Side-chain preferences of a minibinder against a WXG100 family protein

A tryptophan in a loop was the most distinctive residue of this site, which otherwise consisted largely of helices rich in leucine, valine and alanine. The target was a WXG100 family type VII secretion target from Actinomycetes, and the binder was a two-helix miniprotein of 78 residues. All structures and binding effects here came from computation, not measurement.

Target sequence: MRPQELYGQVGMTHEVLSGIVDQLRQLVASAEVWDRSALTVDDSSVMTVDGCVDSVIEELRSCADSLDLAVGHAEAAWSASSRIGDQGK

Starting binder sequence: MTPVEQGEAFVAQEKQLLAAIESLIAFWENFKDSEDNDLRSLARKLLKAMKRLARHLKAAIRRSEIELARNRARAARQ

Computed backbone of the complex, before any changes:
Amino acid sequence: MRPQELYGQVGMTHEVLSGIVDQLRQLVASAEVWDRSALTVDDSSVMTVDGCVDSVIEELRSCADSLDLAVGHAEAAWSASSRIGDQGK
Amino acid sequence: MTPVEQGEAFVAQEKQLLAAIESLIAFWENFKDSEDNDLRSLARKLLKAMKRLARHLKAAIRRSEIELARNRARAARQ
């Protein structure tokens, strides 16, 4: 794969991942606002409704944070590929 | 919207995000053993990050499905 093609593929991946981060954060916000009022406590449940919702929020927030770090690493590689392409071609 | 309907919509959205991540993983899997050192190194870094994300999202889906199943069982008893 040529440096310019690599640059394009990393850029496209970065754009898609950034969109997914936005959607994950929207899911977290949704769970924080109205999923709590919609969920019910199971009498035989070990976990409360608040605990179940908090667990989903925590997992989704962890997804978003992990992805932000990955996007940052991809962006750095993308910038490095661009500088190498400029100098080499 | 009922608790069941809300849970179904939430899980559907989570699964759409997982499908999008899995499509990116499938694309970059084609380059993880590339003879081009730079492409191989980049593909492996991206795959590592995306697979970690997919693992967390799968865990979130599993928990959301457990709560959905509980709400379906309650609705069926009424």

In the starting model, the binder's first helix ran from target Trp34 and Ala38 past Leu27 and Ile20 to Met1. Its second helix came back along target Ala74, Cys63 and Cys52 to the loop around Thr40. Each variant was compared with the working design, meaning the best one up to that point.

1. L24F, in the first helix, was predicted to be very harmful. Binder Leu24 had rested against target Val16 and Leu17, and with phenylalanine there the binder could no longer be placed with confidence. Both side chains are hydrophobic, so the likely trouble was a rigid ring too large for the space between the helices. Leucine stayed.

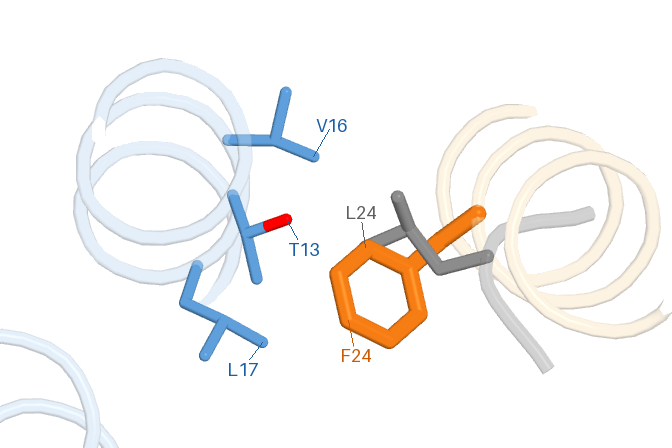
L24F beside target Thr13, Val16 and Leu17, with the old side chain in gray, the new one in orange and the target's residues in blue. These views use one predicted model apiece and draw its polar contacts as dashes; some don't hold up in repeat predictions, and the text doesn't count them.

2. H56Y, in the second helix, was predicted to be harmful. Binder His56 had lain against target Cys63, which the tyrosine only grazed. Binder Gln6, Ala60 and Arg63 also lost their packing against target Trp34, Leu60 and Ser55, respectively. Such scattered losses suggested that the longer ring had shifted the binder, and histidine was retained.

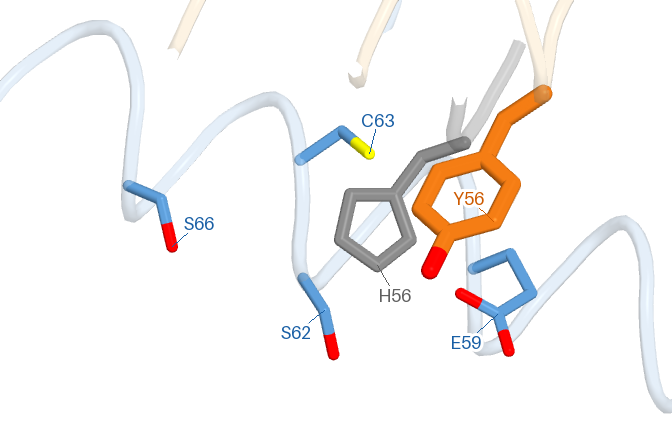
H56Y with target Glu59, Ser62, Cys63 and Ser66.

3. The first-helix substitution L17G was predicted to be severely harmful. Binder Leu17 had covered target Gln23 and Leu24, whereas the glycine variant had no reliable binding arrangement. Glycine removes the hydrophobic side chain and also tends to destabilize a helix, and either effect could have contributed. The working design was unchanged.

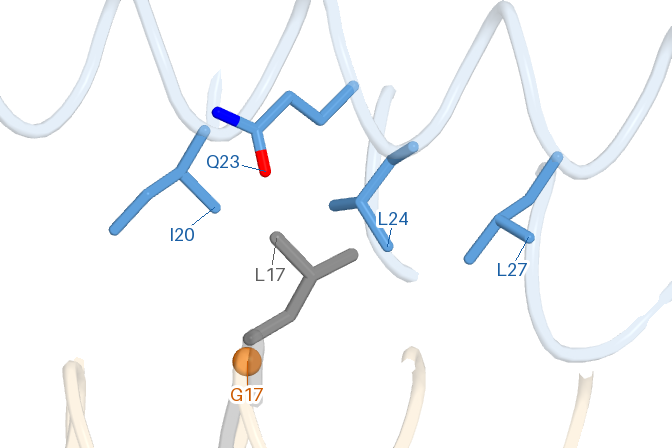
L17G, with the variant laid onto the earlier design's pose, near target Ile20, Gln23, Leu24 and Leu27.

4. In the loop joining the binder's helices, D36N was predicted to be harmless, with no real gain. Binder Asp36 had only brushed target Met1, and asparagine made no lasting contact, so the charge probably mattered little at this edge. Binder Trp28 lost its contact with target Gln9 at no evident cost. The substitution was not carried forward.

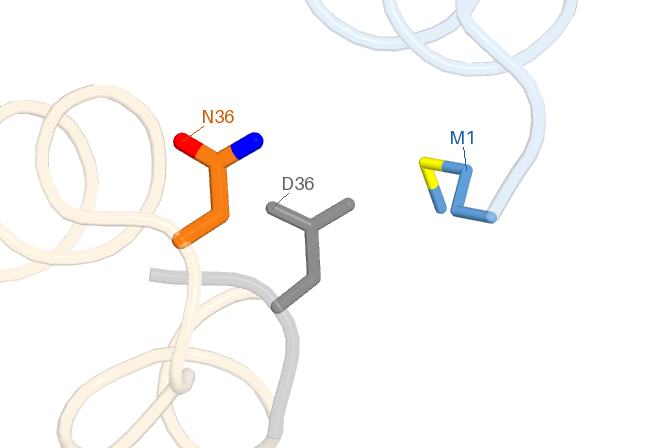
D36N near target Met1.

5. L57V shortened a side chain in the second helix and was predicted to be very harmful. Binder Leu57 had made only glancing contact with target Leu24, Leu60 and Cys63, yet valine left the complex without a trustworthy model. Those light contacts did not explain so large an effect. Leucine, which stayed, may have supported the binder's own fold, since valine fills less space and suits helices less well.

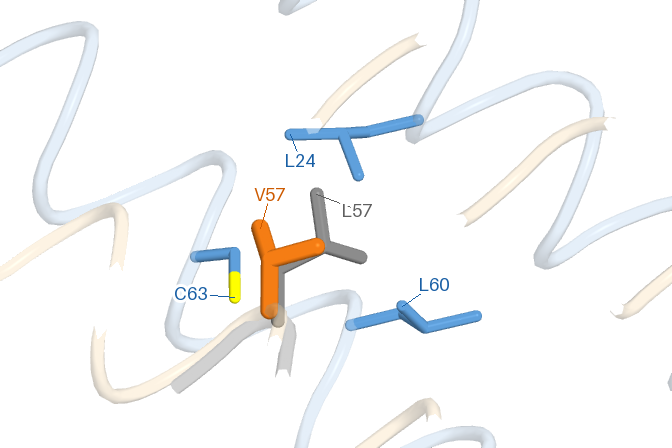
L57V among target Leu24, Leu60 and Cys63.

6. The prediction for L46I, also in the second helix, was that it would be harmful. Binder Leu46 had reached target Ala74, while isoleucine held no steady contact. Elsewhere, binder Phe27 picked up target Met1 and binder Trp28 left target Gln9. The two isomers are the same size, so branching next to the backbone seemed the likely drawback. Leucine was kept.

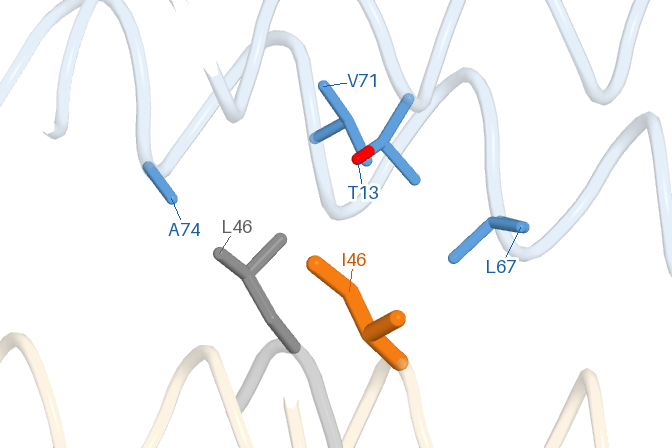
L46I with target Thr13, Leu67, Val71 and Ala74.

7. R70G, late in the second helix, was predicted to be very helpful. Binder Arg70 had skimmed target Met47 and Cys52, and glycine sat just within reach of target Thr40, Val41 and Asp42. Binder Gln13 gained a hydrogen bond to target Gln23, and binder Lys45 and Leu46 met target His73 and Ala70, respectively, although binder Trp28 lost target Gln9. Removing a long, charged side chain beside the target's loop may have let the whole binder settle better. This became the working design.

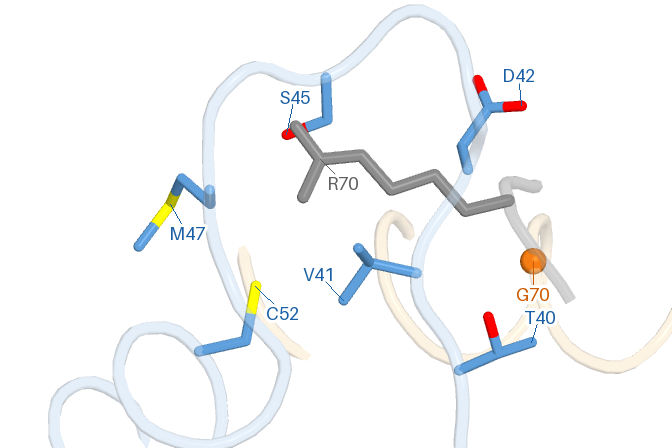
R70G beside target Thr40, Val41, Asp42, Ser45, Met47 and Cys52.

8. One helical turn earlier, E67L was predicted to be helpful. In the working design, binder Glu67 had leaned on target Leu39, whereas leucine lay against target Val49 and Cys52. Burying a carboxylate is costly, so a nonpolar side chain plausibly suited this greasy patch better. Binder Pro3 lost its contact with target Leu39, but E67L was carried forward alongside R70G.

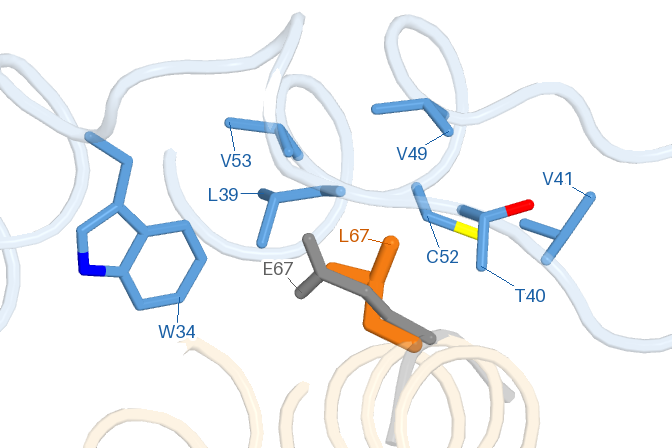
E67L with target Trp34, Leu39, Val49, Cys52 and nearby residues.

9. Q13S, in the first helix, was predicted to be neutral. Binder Gln13 had hydrogen-bonded to target Gln23 and touched target Leu27, and serine kept only the Leu27 contact. The bond was apparently worth little, as often happens when water can satisfy the same polar groups. With nothing gained, glutamine remained.

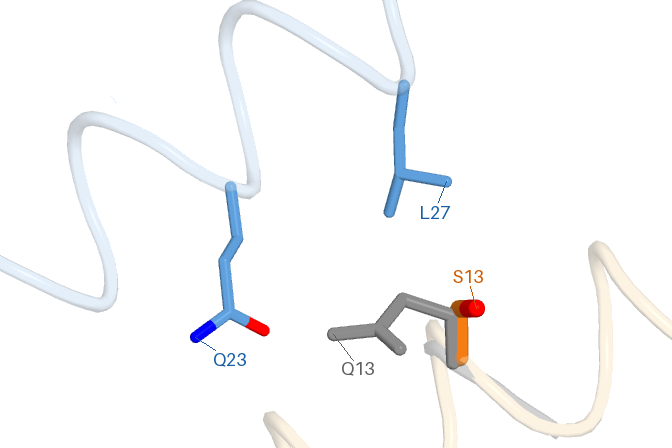
Q13S next to target Gln23 and Leu27.

10. Adding a hydroxyl through F27Y was predicted to make no real difference. Binder Phe27, toward the end of the first helix, had rested on target Gln9. Tyrosine preserved that contact and added a hydrogen bond to the same residue. The new bond may only have repaid the cost of displacing water, and the working design kept phenylalanine.

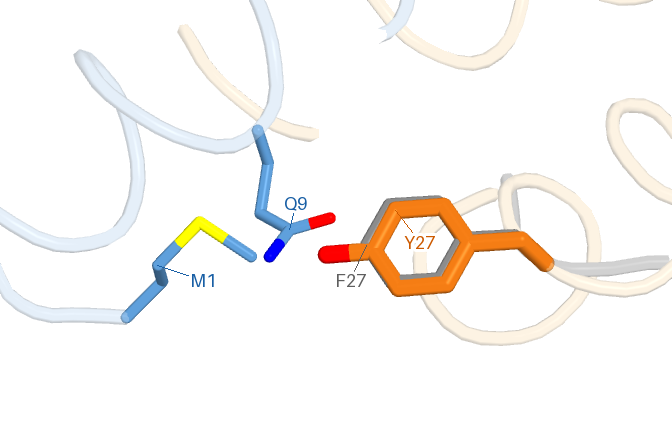
F27Y near target Met1 and Gln9.

11. L46M was predicted to be harmless, though no better. Binder Leu46 had been touching target Ala70, and methionine extended that to target Thr13 and Ala74, while binder Trp28 gained packing against target Thr13. Taken with L46I, this suggested that the position accepted a flexible hydrophobic chain more readily than one branched near the backbone. The wider contact brought no advantage, so leucine stayed.

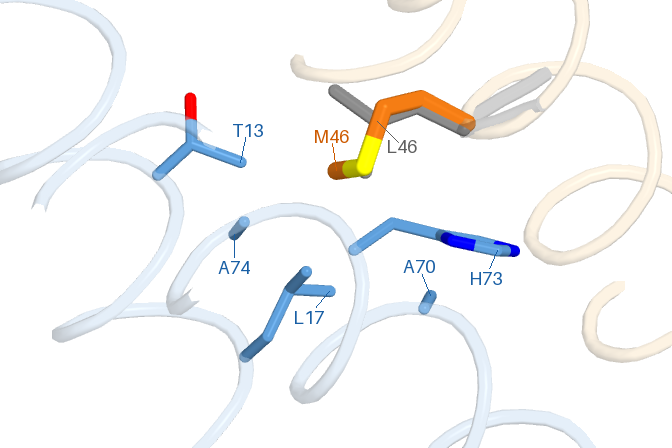
L46M among target Thr13, Leu17, Ala70, His73 and Ala74.

12. Midway along the second helix, L53I was predicted to be neutral. Binder Leu53 had sat against target Cys63 and Leu67, and isoleucine held both while also reaching target Ser66. The same swap had been unfavorable at binder position 46, so tolerance for branching appeared to depend on the local surroundings. Isoleucine was not adopted.

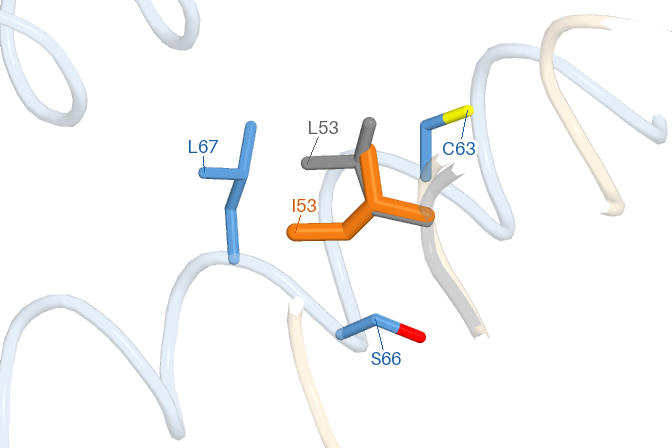
L53I facing target Cys63, Ser66 and Leu67.

13. Q13N was predicted to leave binding about where it was. Asparagine retains glutamine's amide on a shorter chain, and here it stayed in contact with target Leu27 but lost the hydrogen bond to target Gln23. That matched the serine variant and strengthened the inference that the bond was dispensable. Binder Gln13 again stayed.

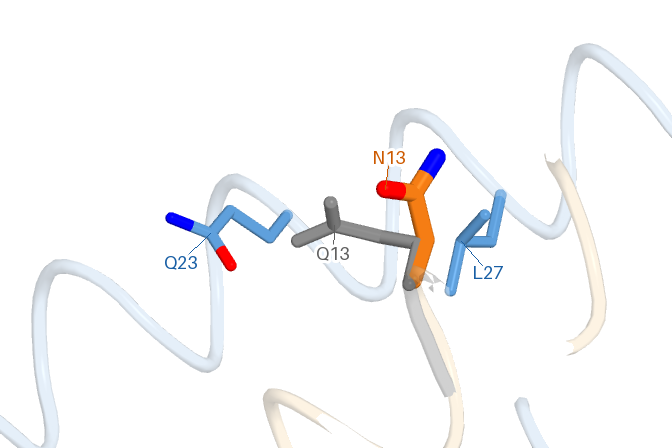
Q13N next to target Gln23 and Leu27.

14. L67F was predicted to be harmful. Binder Leu67 had fitted against target Val49 and Cys52, while the ring gave up Val49, kept Cys52 and reached target Trp34, Leu39 and Val53. Target Asp42 gained a backbone hydrogen bond with binder Ile66 and a contact with binder Ala69. However, binder Gln6 parted from target Trp34, as did binder Leu46 from target Ala70. The ring may have made room for itself at the expense of the overall fit, and leucine was retained.

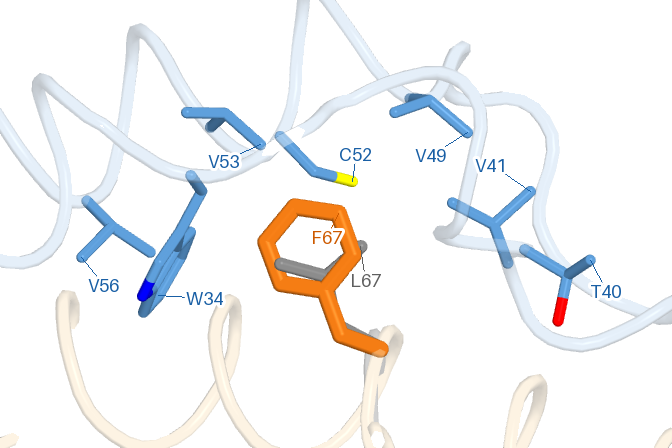
L67F with target Trp34, Val49, Cys52, Val53 and nearby residues.

15. For K45F, in the second helix, the predicted effect was neutral. Binder Lys45 had lain along target His73, and phenylalanine covered both His73 and Ala70. Meanwhile, binder Leu46 and Ala49 lost their own contacts with target Ala70. The ring seemed merely to take over a surface that its neighbors had already covered, and it was not kept.

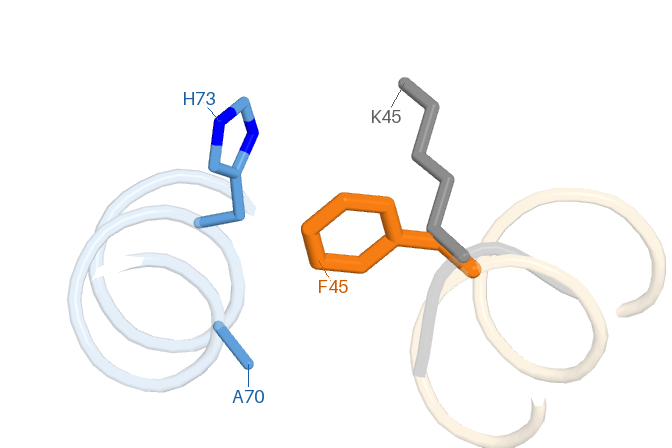
K45F beside target Ala70 and His73.

16. L53G removed a side chain from the second helix and was predicted to be helpful. Binder Leu53 had pressed against target Cys63 and Leu67, while glycine only grazed those residues and Ser66. In the first helix, binder Ala20, Ile21 and Trp28 gained packing against target Ile20, Leu67 and Thr13, respectively. Since the equally bulky isoleucine had changed little, losing bulk here plausibly let the first helix draw closer. L53G joined the working design.

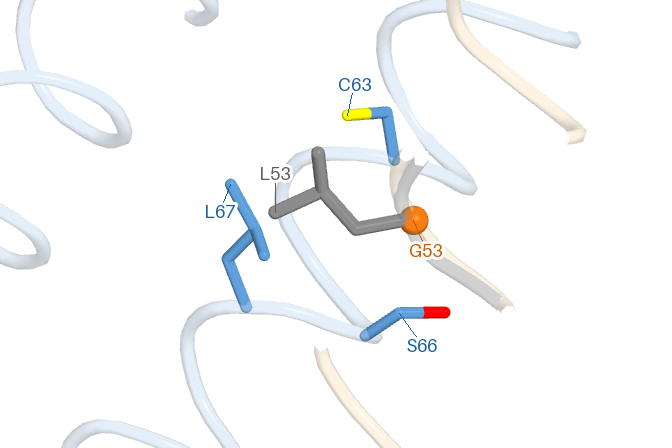
L53G facing target Cys63, Ser66 and Leu67.

17. Early in the second helix, L42M was predicted to be harmless but without benefit. Binder Leu42 had contacted target His73 and Ala77, and methionine kept Ala77 while trading His73 for target Val10. Binder Leu24 gained target Met12 and binder Leu46 gained target Ala74, but binder Trp28 lost its packing against target Thr13. These exchanges appeared to cancel out, so leucine stayed.

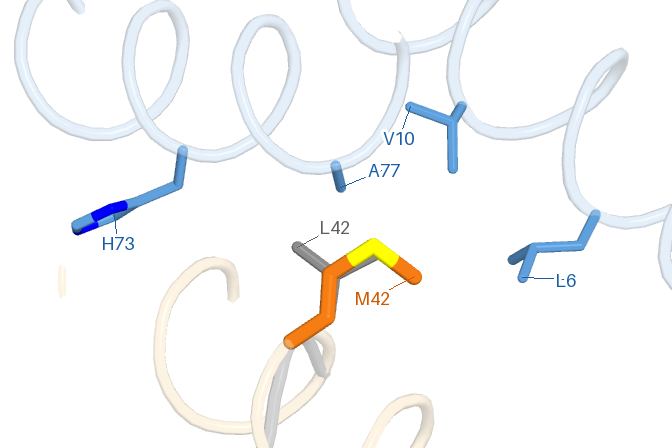
L42M among target Leu6, Val10, His73 and Ala77.

The best design overall carried L53G, E67L and R70G, and it was predicted to bind far better than the starting design, with a confidently modelled interface.

Final binder sequence: MTPVEQGEAFVAQEKQLLAAIESLIAFWENFKDSEDNDLRSLARKLLKAMKRGARHLKAAIRRSEILLAGNRARAARQ

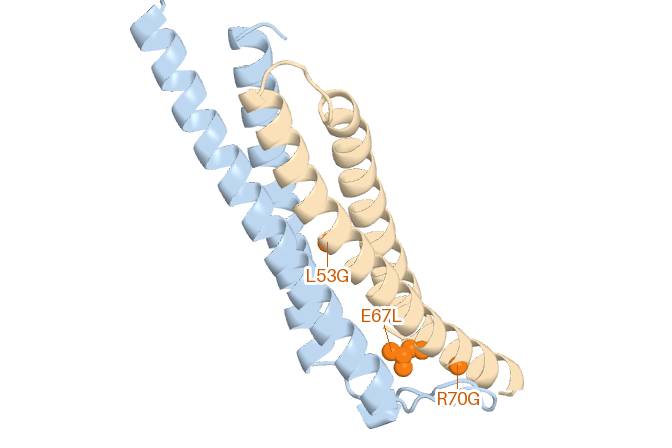
The whole final complex, with the target in pale blue, the binder in pale orange and the substitutions L53G, E67L and R70G marked by orange spheres.

Taken together, the predictions favored a long hydrophobic face with closely matched side-chain sizes. On the first helix, binder Phe10 lay among target Leu27, Ala31, Trp34, Val56 and Leu60, binder Ile21 bridged target Ile20 and Leu67, and binder Trp28 hydrogen-bonded to target Thr13, though none of these binder positions was varied. The strongest evidence for keeping a side chain was at binder Leu17, Leu24 and Leu57, where glycine, phenylalanine and valine, respectively, were each predicted to be very harmful.

On the second helix, the predictions favored leucine or methionine at position 46, histidine over tyrosine at 56, and leucine at 67 against target Val49 and Cys52. They favored glycine at 53 and 70, where the target seemed to need room, although other small residues were not tried. Binder positions 13, 27, 36, 42 and 45 tolerated the substitutions tested, and an extra hydrogen bond or contact did not by itself improve predicted binding. The things to avoid were larger rings at 24, 56 and 67, branching near the backbone at 46 and 57, loss of the side chain at 17, and glutamate at 67 or arginine at 70 beside the target's loop.